Reading side-chain substitutions in a minibinder against a bacterial tetraphosphatase

The target is a symmetrical bis(5'-nucleosyl)-tetraphosphatase from a Dehalococcoidia bacterium, possibly one domain of the full protein. Its site combines a stretch of exposed backbone, a hydrophobic patch and a flank rich in arginine and lysine.

Target sequence: MITLPCRVAERTASLPDELAAHLLRVRKLARKLAKRHGVDRDASELGAACHDLARHMKPEDLLEEAARLEIPVHPMERRVPIMLHGPVAARWLERDGEISDPRVIESVRYHTTGKSGMSDVSRVVFLADKLEPKKVKRRPNLKEVLQLAKVDIDTALLEYLNRHIVRRVERGDLLHPRMLEFRNELIVGFPENEVVSGQDMAVEQGVR

Starting binder, a 73-residue minibinder: MTNEEFKKLKKAKVEAARAKFPDLTGEEQVQALKDVMSELHDVMIDAGLDFEEIADNDAELYALLDEVKRENQ

In silico complex, binder last:
Amino acid sequence: MITLPCRVAERTASLPDELAAHLLRVRKLARKLAKRHGVDRDASELGAACHDLARHMKPEDLLEEAARLEIPVHPMERRVPIMLHGPVAARWLERDGEISDPRVIESVRYHTTGKSGMSDVSRVVFLADKLEPKKVKRRPNLKEVLQLAKVDIDTALLEYLNRHIVRRVERGDLLHPRMLEFRNELIVGFPENEVVSGQDMAVEQGVR
Amino acid sequence: MTNEEFKKLKKAKVEAARAKFPDLTGEEQVQALKDVMSELHDVMIDAGLDFEEIADNDAELYALLDEVKRENQ
Repeated sequence: MITLPCRVAERTASLPDELAAHLLRVRKLARKLAKRHGVDRDASELGAACHDLARHMKPEDLLEEAARLEIPVHPMERRVPIMLHGPVAARWLERDGEISDPRVIESVRYHTTGKSGMSDVSRVVFLADKLEPKKVKRRPNLKEVLQLAKVDIDTALLEYLNRHIVRRVERGDLLHPRMLEFRNELIVGFPENEVVSGQDMAVEQGVR
Repeated sequence: MTNEEFKKLKKAKVEAARAKFPDLTGEEQVQALKDVMSELHDVMIDAGLDFEEIADNDAELYALLDEVKRENQ
């Protein structure tokens, strides 16, 4: 376990107990996944340690804080302000000045939706947040996604995103466009998307 | 508290707030729902609901808030 920067440690100390415990579980899993896949372990753990620093904030306070911090707010995020806790925490870290690694800041900013082109550090933090032991205990079907994550990060990402998007569509819920863009990037990158016939290439251009 | 127990509490709190609407201005109706949302957020955090559970419940409450805002335009 890394030693946290001073301002990060202060922010963590003020969190509700259950949220602080969640951060510890995510740190442990992020470091473990990073080691397994040859990803920067300290950067992954630090991103995990920071990802939820603003998650306790009330929705209206997140909107006010985003405005104060000059964070662009997507119309969908205005309808679901808790989605701003990643961007808010990331901007706090930028202003605190303790973390210079842009992969760590990125992992915090985009940990809820993912982002096209995000680093392996950010991909590890995303999965660790979704798959930490308490979440798998609450939703045992996530155990399959965790097993995929032990073999291949991007395979686990795609499986998680597919399940999540299907659930939101079935419920008639909003989908953040950043998540869809990230999911589509993963689809294009998998070997089974290689052309077997010319017909397959036309479908892959996203006419839908 | 389970997510189902929370949903039951949410329904009761929203219904209690809406029961007061005939005596409230549109601005007061909006504020009454914001107060319920603030209270329920604390409940969800204290109960240890995860981000997805919180986001799902908040999305429902914000949709209701938007509906009330439109009714008062």

The binder's second helix lies along target residues Arg55 to Pro59. The following loop and third helix reach the patch around the target's Ile82 and the basic flank around Arg138 and Arg168. Every structure and binding change here comes from a computational model, not from measurement. Each candidate is made from the working design, the best so far, and compared with it.

Asp50Tyr in the binder produces looser predicted binding than the starting design. In the loop, Asp50 forms a salt bridge with the target's Arg139. Tyrosine gives that up, packs against the target's His22, Lys134, Lys135 and Arg138, and hydrogen-bonds to Arg25 and Glu132. The binder's Glu53 also loses its salt bridge to Arg138. On this basic flank, charge pairing seems worth more than the broader contact.

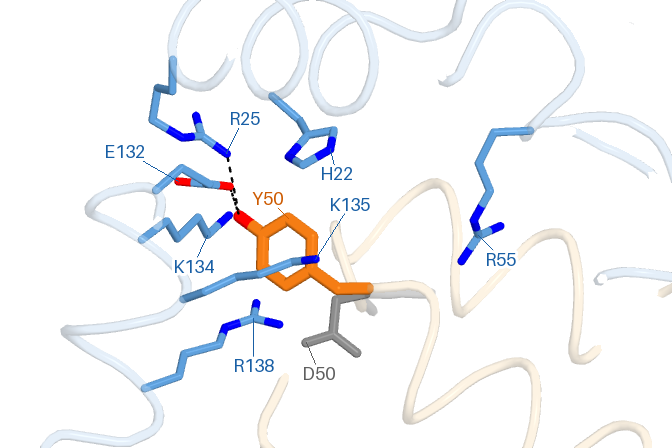
Asp50Tyr near the target's Arg25, Glu132, Lys135 and Arg138, with the old side chain gray, the new one orange and target residues blue. Dashes in these pictures mark polar contacts in a single prediction; the text goes by what most predictions agree on, which may be fewer bonds.

Ser38Val is a predicted loss for binding. Ser38, on the second helix, hydrogen-bonds to the target's Lys58. Valine can rest against that lysine but has no hydroxyl, and the binder's Lys34 and Tyr62 lose their contacts with the target's Glu60. A small polar side chain probably suits this spot better.

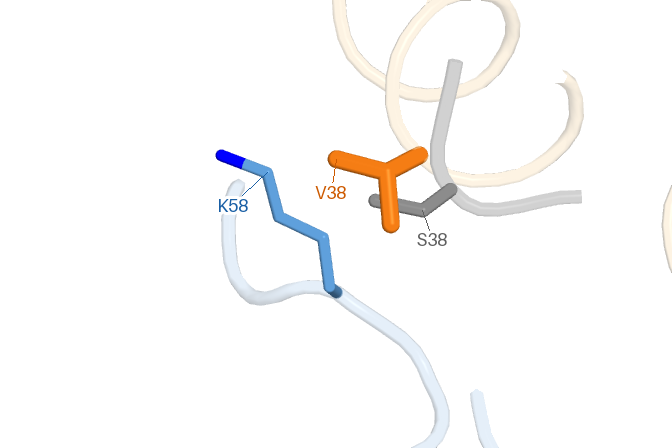
Ser38Val beside the target's Lys58.

Ile45Glu + Glu53Gln, applied to this binder, yields a far looser binder of the target in the model. Ile45, on the second helix, packs against the target's Pro16 and His56, while Glu53, on the third, pairs with Arg138. The candidate cannot be placed reliably on the target. Putting a charge into a packing contact and neutralizing a salt bridge could each do harm.

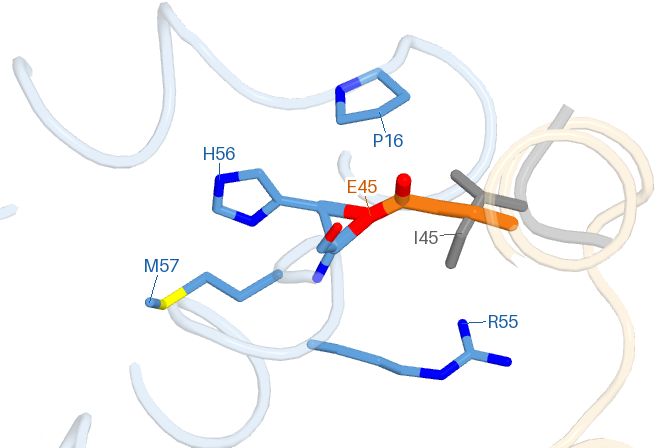
Ile45Glu with the target's Pro16, Arg55, His56 and Met57.

With His41Glu, binding to the target drops steeply, per the model. His41, on the second helix, hydrogen-bonds to the backbone of the target's His56 and Met57 and packs against Met57, Lys58 and Pro59. With glutamate, no dependable bound arrangement emerges. A carboxylate has no ring and normally cannot donate hydrogen bonds, so it is probably a poor substitute on both counts.

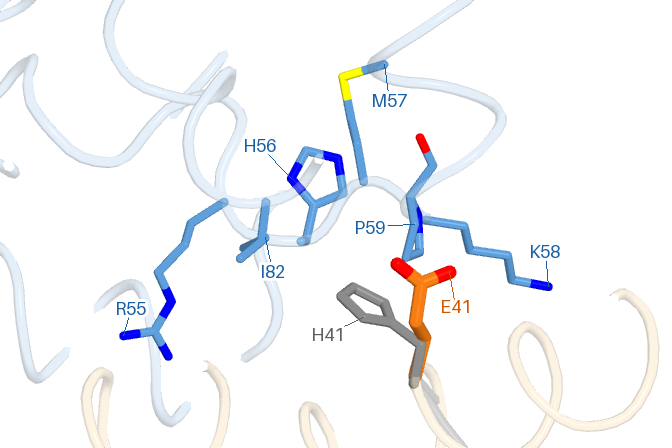
His41Glu, overlaid on the earlier design's pose, with target residues Arg55 to Pro59.

Glu52Asp + Ala59Lys produces tighter predicted binding than the working design. Both sit on the third helix. Glu52 pairs with the target's Arg139 and packs on His164; the shorter aspartate keeps Arg139, adds a salt bridge to Arg167 and hydrogen-bonds to His164. Ala59 only grazes the target, whereas lysine reaches its Asp173. These charge pairs plausibly outweigh losses elsewhere, including the bridge from the binder's Asp56 to Arg168, though neither substitution can take sole credit. Both enter the working design.

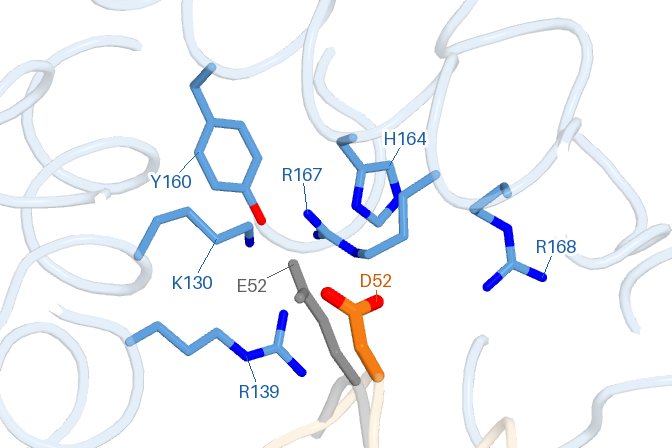
Glu52Asp with the target's Arg139, His164, Arg167 and Arg168.

Asp56Glu is a large predicted loss for binding. Asp56, on the third helix, now forms a salt bridge with the target's Arg171, despite lying near the like-charged Asp173. Glutamate holds no consistent target contact. Since the charge is unchanged, the extra methylene probably puts the carboxylate out of position.

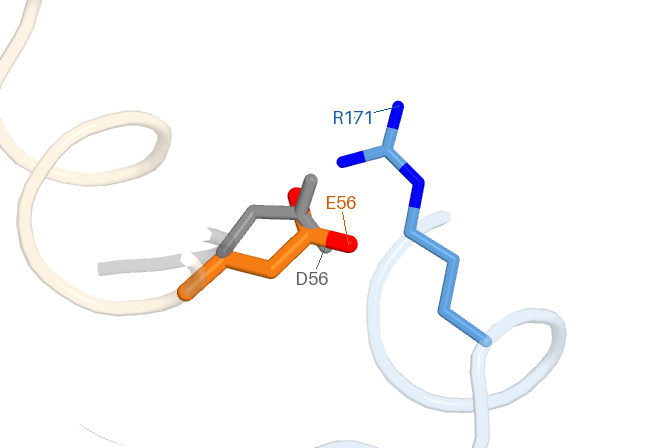
Asp56Glu beside the target's Arg171.

Phe51Val yields a binder predicted to be about equivalent to the working design. At the start of the third helix, Phe51 packs against the target's Ile82, Met83, His85 and Thr112. Valine keeps only Ile82 from that group and picks up Arg55. The contacts do not explain why so much packing is dispensable. With no gain, the working design keeps phenylalanine.

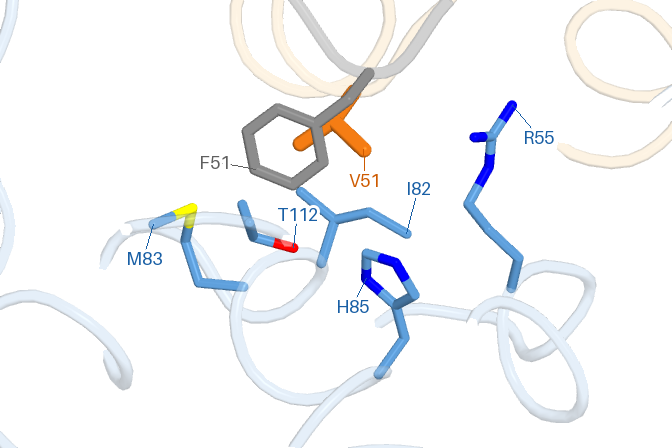
Phe51Val with the target's Arg55, Ile82, Met83, His85 and Thr112.

With Asp46Asn + Leu49Val + Lys59Val, modelled binding drops sharply. Binder positions 46 and 49 make only glancing contact before and after. Valine at 59 trades the salt bridge with the target's Asp173 for packing on Val80, and the binder's Ile54 comes away from Ile82. Those losses are plausible causes, but the substitutions cannot be judged separately.

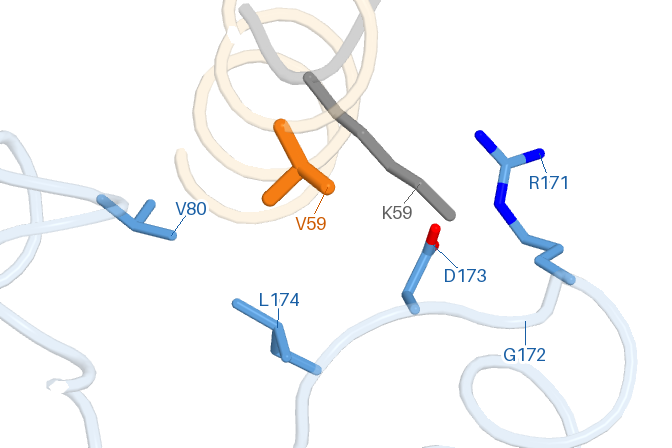
Lys59Val with the target's Val80, Arg171 and Asp173.

Ile54Gly produces much looser predicted binding than the working design. Ile54, on the third helix, packs against the target's Ile82, which glycine scarcely reaches. The salt bridge from the binder's Glu53 to Arg138 also disappears. Glycine removes a hydrophobic contact and tends to destabilize helices, and either effect could contribute.

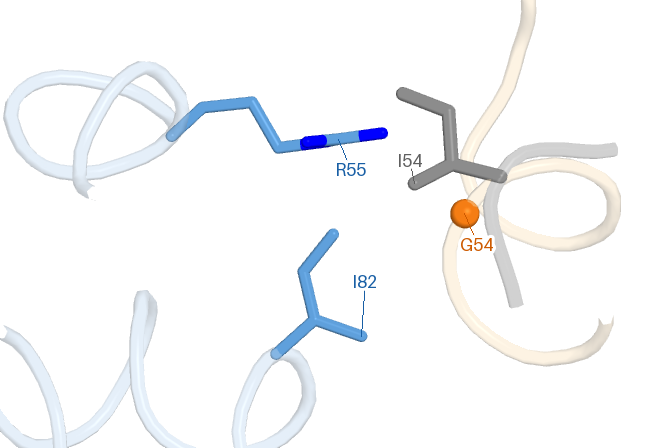
Ile54Gly with the target's Arg55 and Ile82.

Ser38Tyr + Gly48His + Asp52Thr is a large loss for modelled binding. Beforehand, Ser38 hydrogen-bonds to the target's Lys58, Gly48 in the loop skims Glu18, Lys134 and Arg138, and Asp52 pairs with Arg139 and Arg167. The candidate has no trustworthy bound pose to inspect. Crowding at the two small positions and the missing charge are all possible causes.

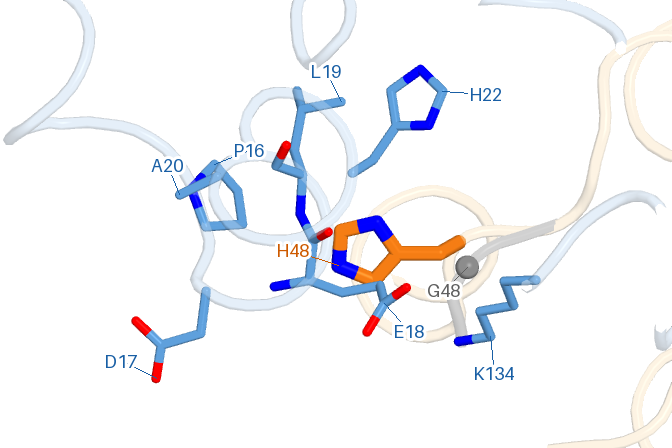
Gly48His, overlaid on the earlier design's pose, with the target's Pro16, Glu18, His22 and Lys134.

Ile45Phe yields a far looser binder of the target, by prediction. Ile45 now packs against the target's Pro16, Arg55 and His56, and with phenylalanine the model finds no convincing placement for the binder. Together with the earlier candidate carrying glutamate here, this suggests that the spot needs isoleucine's compact shape as well as its hydrophobicity.

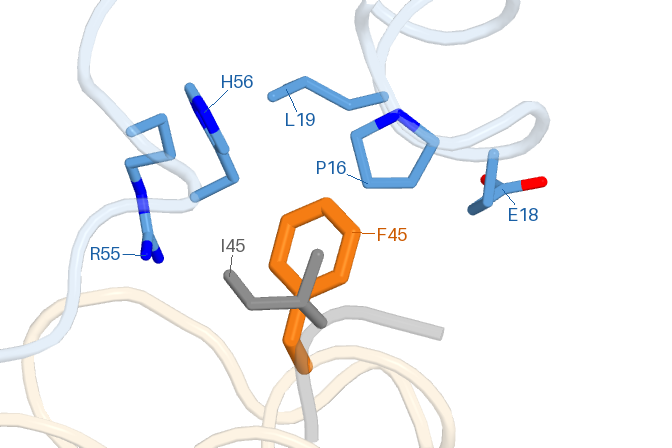
Ile45Phe with the target's Pro16, Glu18, Arg55 and His56.

With His41Phe, binding drops steeply in the model. Phenylalanine packs along the target's His56 to Pro59, much as histidine does, but cannot make the hydrogen bonds to the His56 and Met57 backbone. The binder's Tyr62 also leaves Pro59. A ring alone appears insufficient, perhaps because it covers polar backbone groups without giving them a partner.

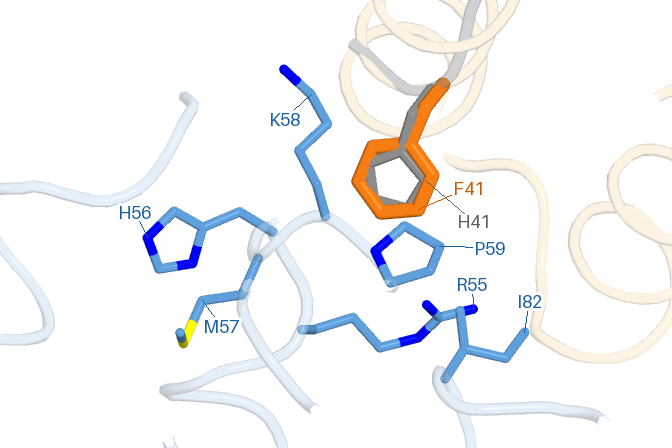
His41Phe with the target's His56, Met57, Lys58 and Pro59.

Lys34Arg + Ala55Gln + Asp58Tyr produces tighter predicted binding than the working design. On the third helix, Ala55 and Asp58 hardly meet the target. Gln55 packs against the target's Val80 and Arg168 and hydrogen-bonds to the latter. Tyr58 lays its ring on Pro59, which the binder's His41 and Tyr62 no longer pack against. On the second helix, Arg34 gives up lysine's contact with the target's Glu60 and finds no lasting replacement. Filling the underused positions is a likely source of the gain, although no substitution is isolated. All three are carried forward.

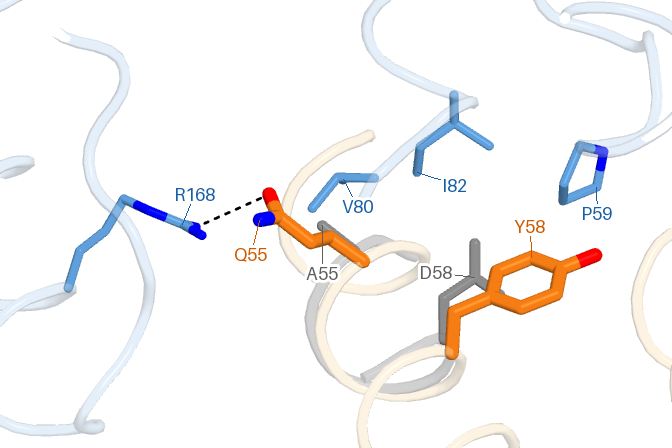
Ala55Gln + Asp58Tyr with the target's Pro59, Val80, Ile82 and Arg168.

Glu53Lys + Lys59Leu is a large predicted loss for binding. Lysine at 53 abandons the salt bridge with the target's Arg138, as expected when a positive charge faces another. Leucine at 59 touches the target's Asp173 but loses lysine's salt bridge to it and hydrogen bond to the Arg171 backbone. The binder's Gln55 also stops hydrogen-bonding to Arg168. As with valine at 59, a hydrophobic replacement accompanies a loss, though again alongside another change.

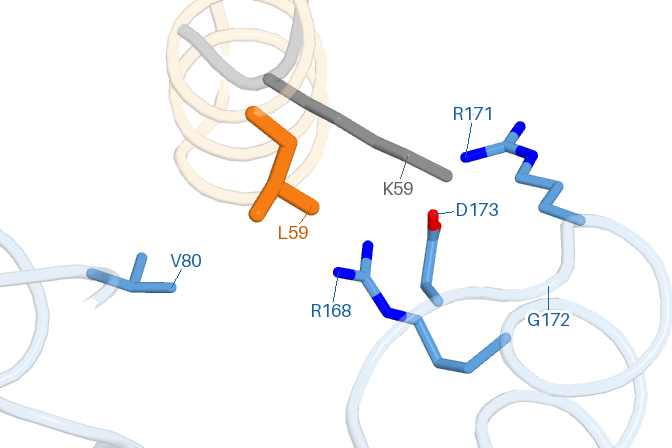
Lys59Leu with the target's Val80, Arg168, Arg171 and Asp173.

His41Gln + Asp42Asn + Gly48Ala yields a much looser binder in the prediction. Gln41 preserves the hydrogen bonds to the target's His56 and Met57 backbone but not histidine's packing. Its neighbor Asn42 loses aspartate's salt bridge with the target's Lys58. Ala48 touches Lys134 but lacks glycine's backbone hydrogen bond to Arg138. Blame cannot be divided, but the result fits the idea that position 41 needs both hydrogen bonding and packing.

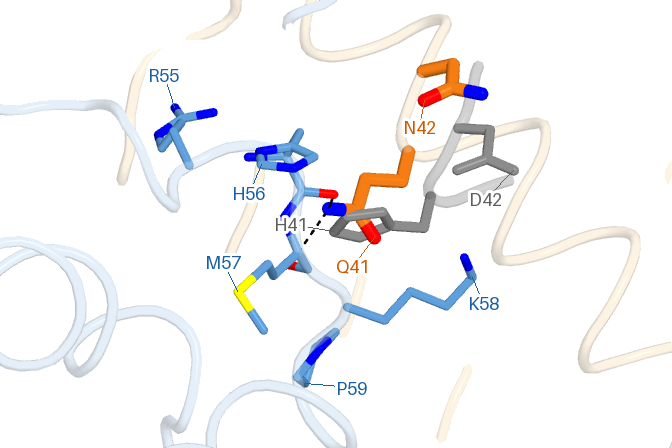
His41Gln + Asp42Asn with target residues Arg55 to Pro59.

With Asp46Lys, binding to the target rises, per the model. Asp46, on the second helix, only brushes the target's Pro16 and Glu18, and lysine only brushes Glu18. Direct contacts do not explain the gain, especially as the binder's Lys59 now sits near the like-charged Arg171. A positive charge near Glu18 may help at a distance; the earlier asparagine here came with other changes and cannot settle the point. Lys46 is kept.

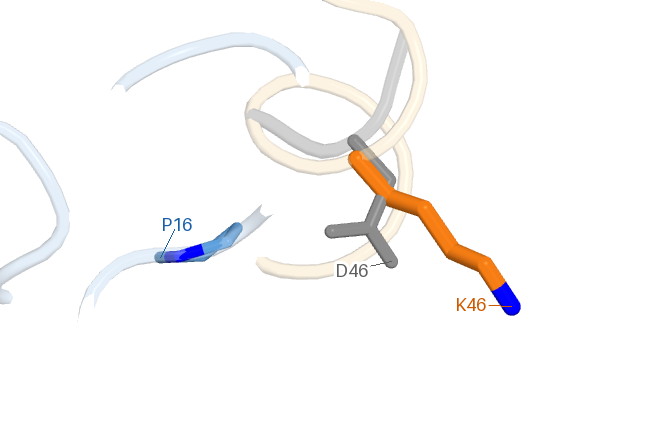
Asp46Lys near the target's Pro16.

This last candidate is the best overall, carrying Lys34Arg + Asp46Lys + Glu52Asp + Ala55Gln + Asp58Tyr + Ala59Lys. It is predicted to bind far more tightly than the starting design, and the model is confident in its interface.

Final binder: MTNEEFKKLKKAKVEAARAKFPDLTGEEQVQALRDVMSELHDVMIKAGLDFDEIQDNYKELYALLDEVKRENQ

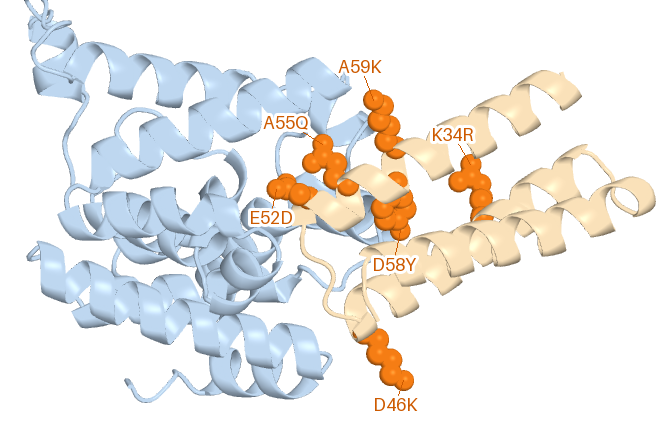
The whole final complex, with the target pale blue, the binder pale orange and side chains that differ from the start as orange spheres.

Against this target, the predictions favor a closely fitted second helix. Binder position 41 wants histidine, which both packs and hydrogen-bonds to the target's backbone at His56 and Met57. Position 45 wants a compact hydrophobic side chain against Pro16 and His56. Ser38 and, less certainly, Asp42 suit the target's Lys58. On the third helix, Ile54 should stay against the target's Ile82, while position 51 tolerates either phenylalanine or valine.

Along the basic flank, the predictions favor acidic binder residues at 50, 52, 53 and 56, facing the target's Arg138, Arg139, Arg167, Arg168 and Arg171. Partners shift between designs: Asp52 finishes paired with Arg168, and Asp56 with Arg167, Arg168 and Arg171. Lysine is favored at 46, near the target's Glu18. Lys59 facing Asp173, Gln55 facing Arg168 and Tyr58 on Pro59 are supported only in combination with other changes. The model argues against replacing His41, enlarging Ile45, stripping Ile54, lengthening Asp56 or trading salt bridges for packing, and more tentatively against adding bulk at Gly48.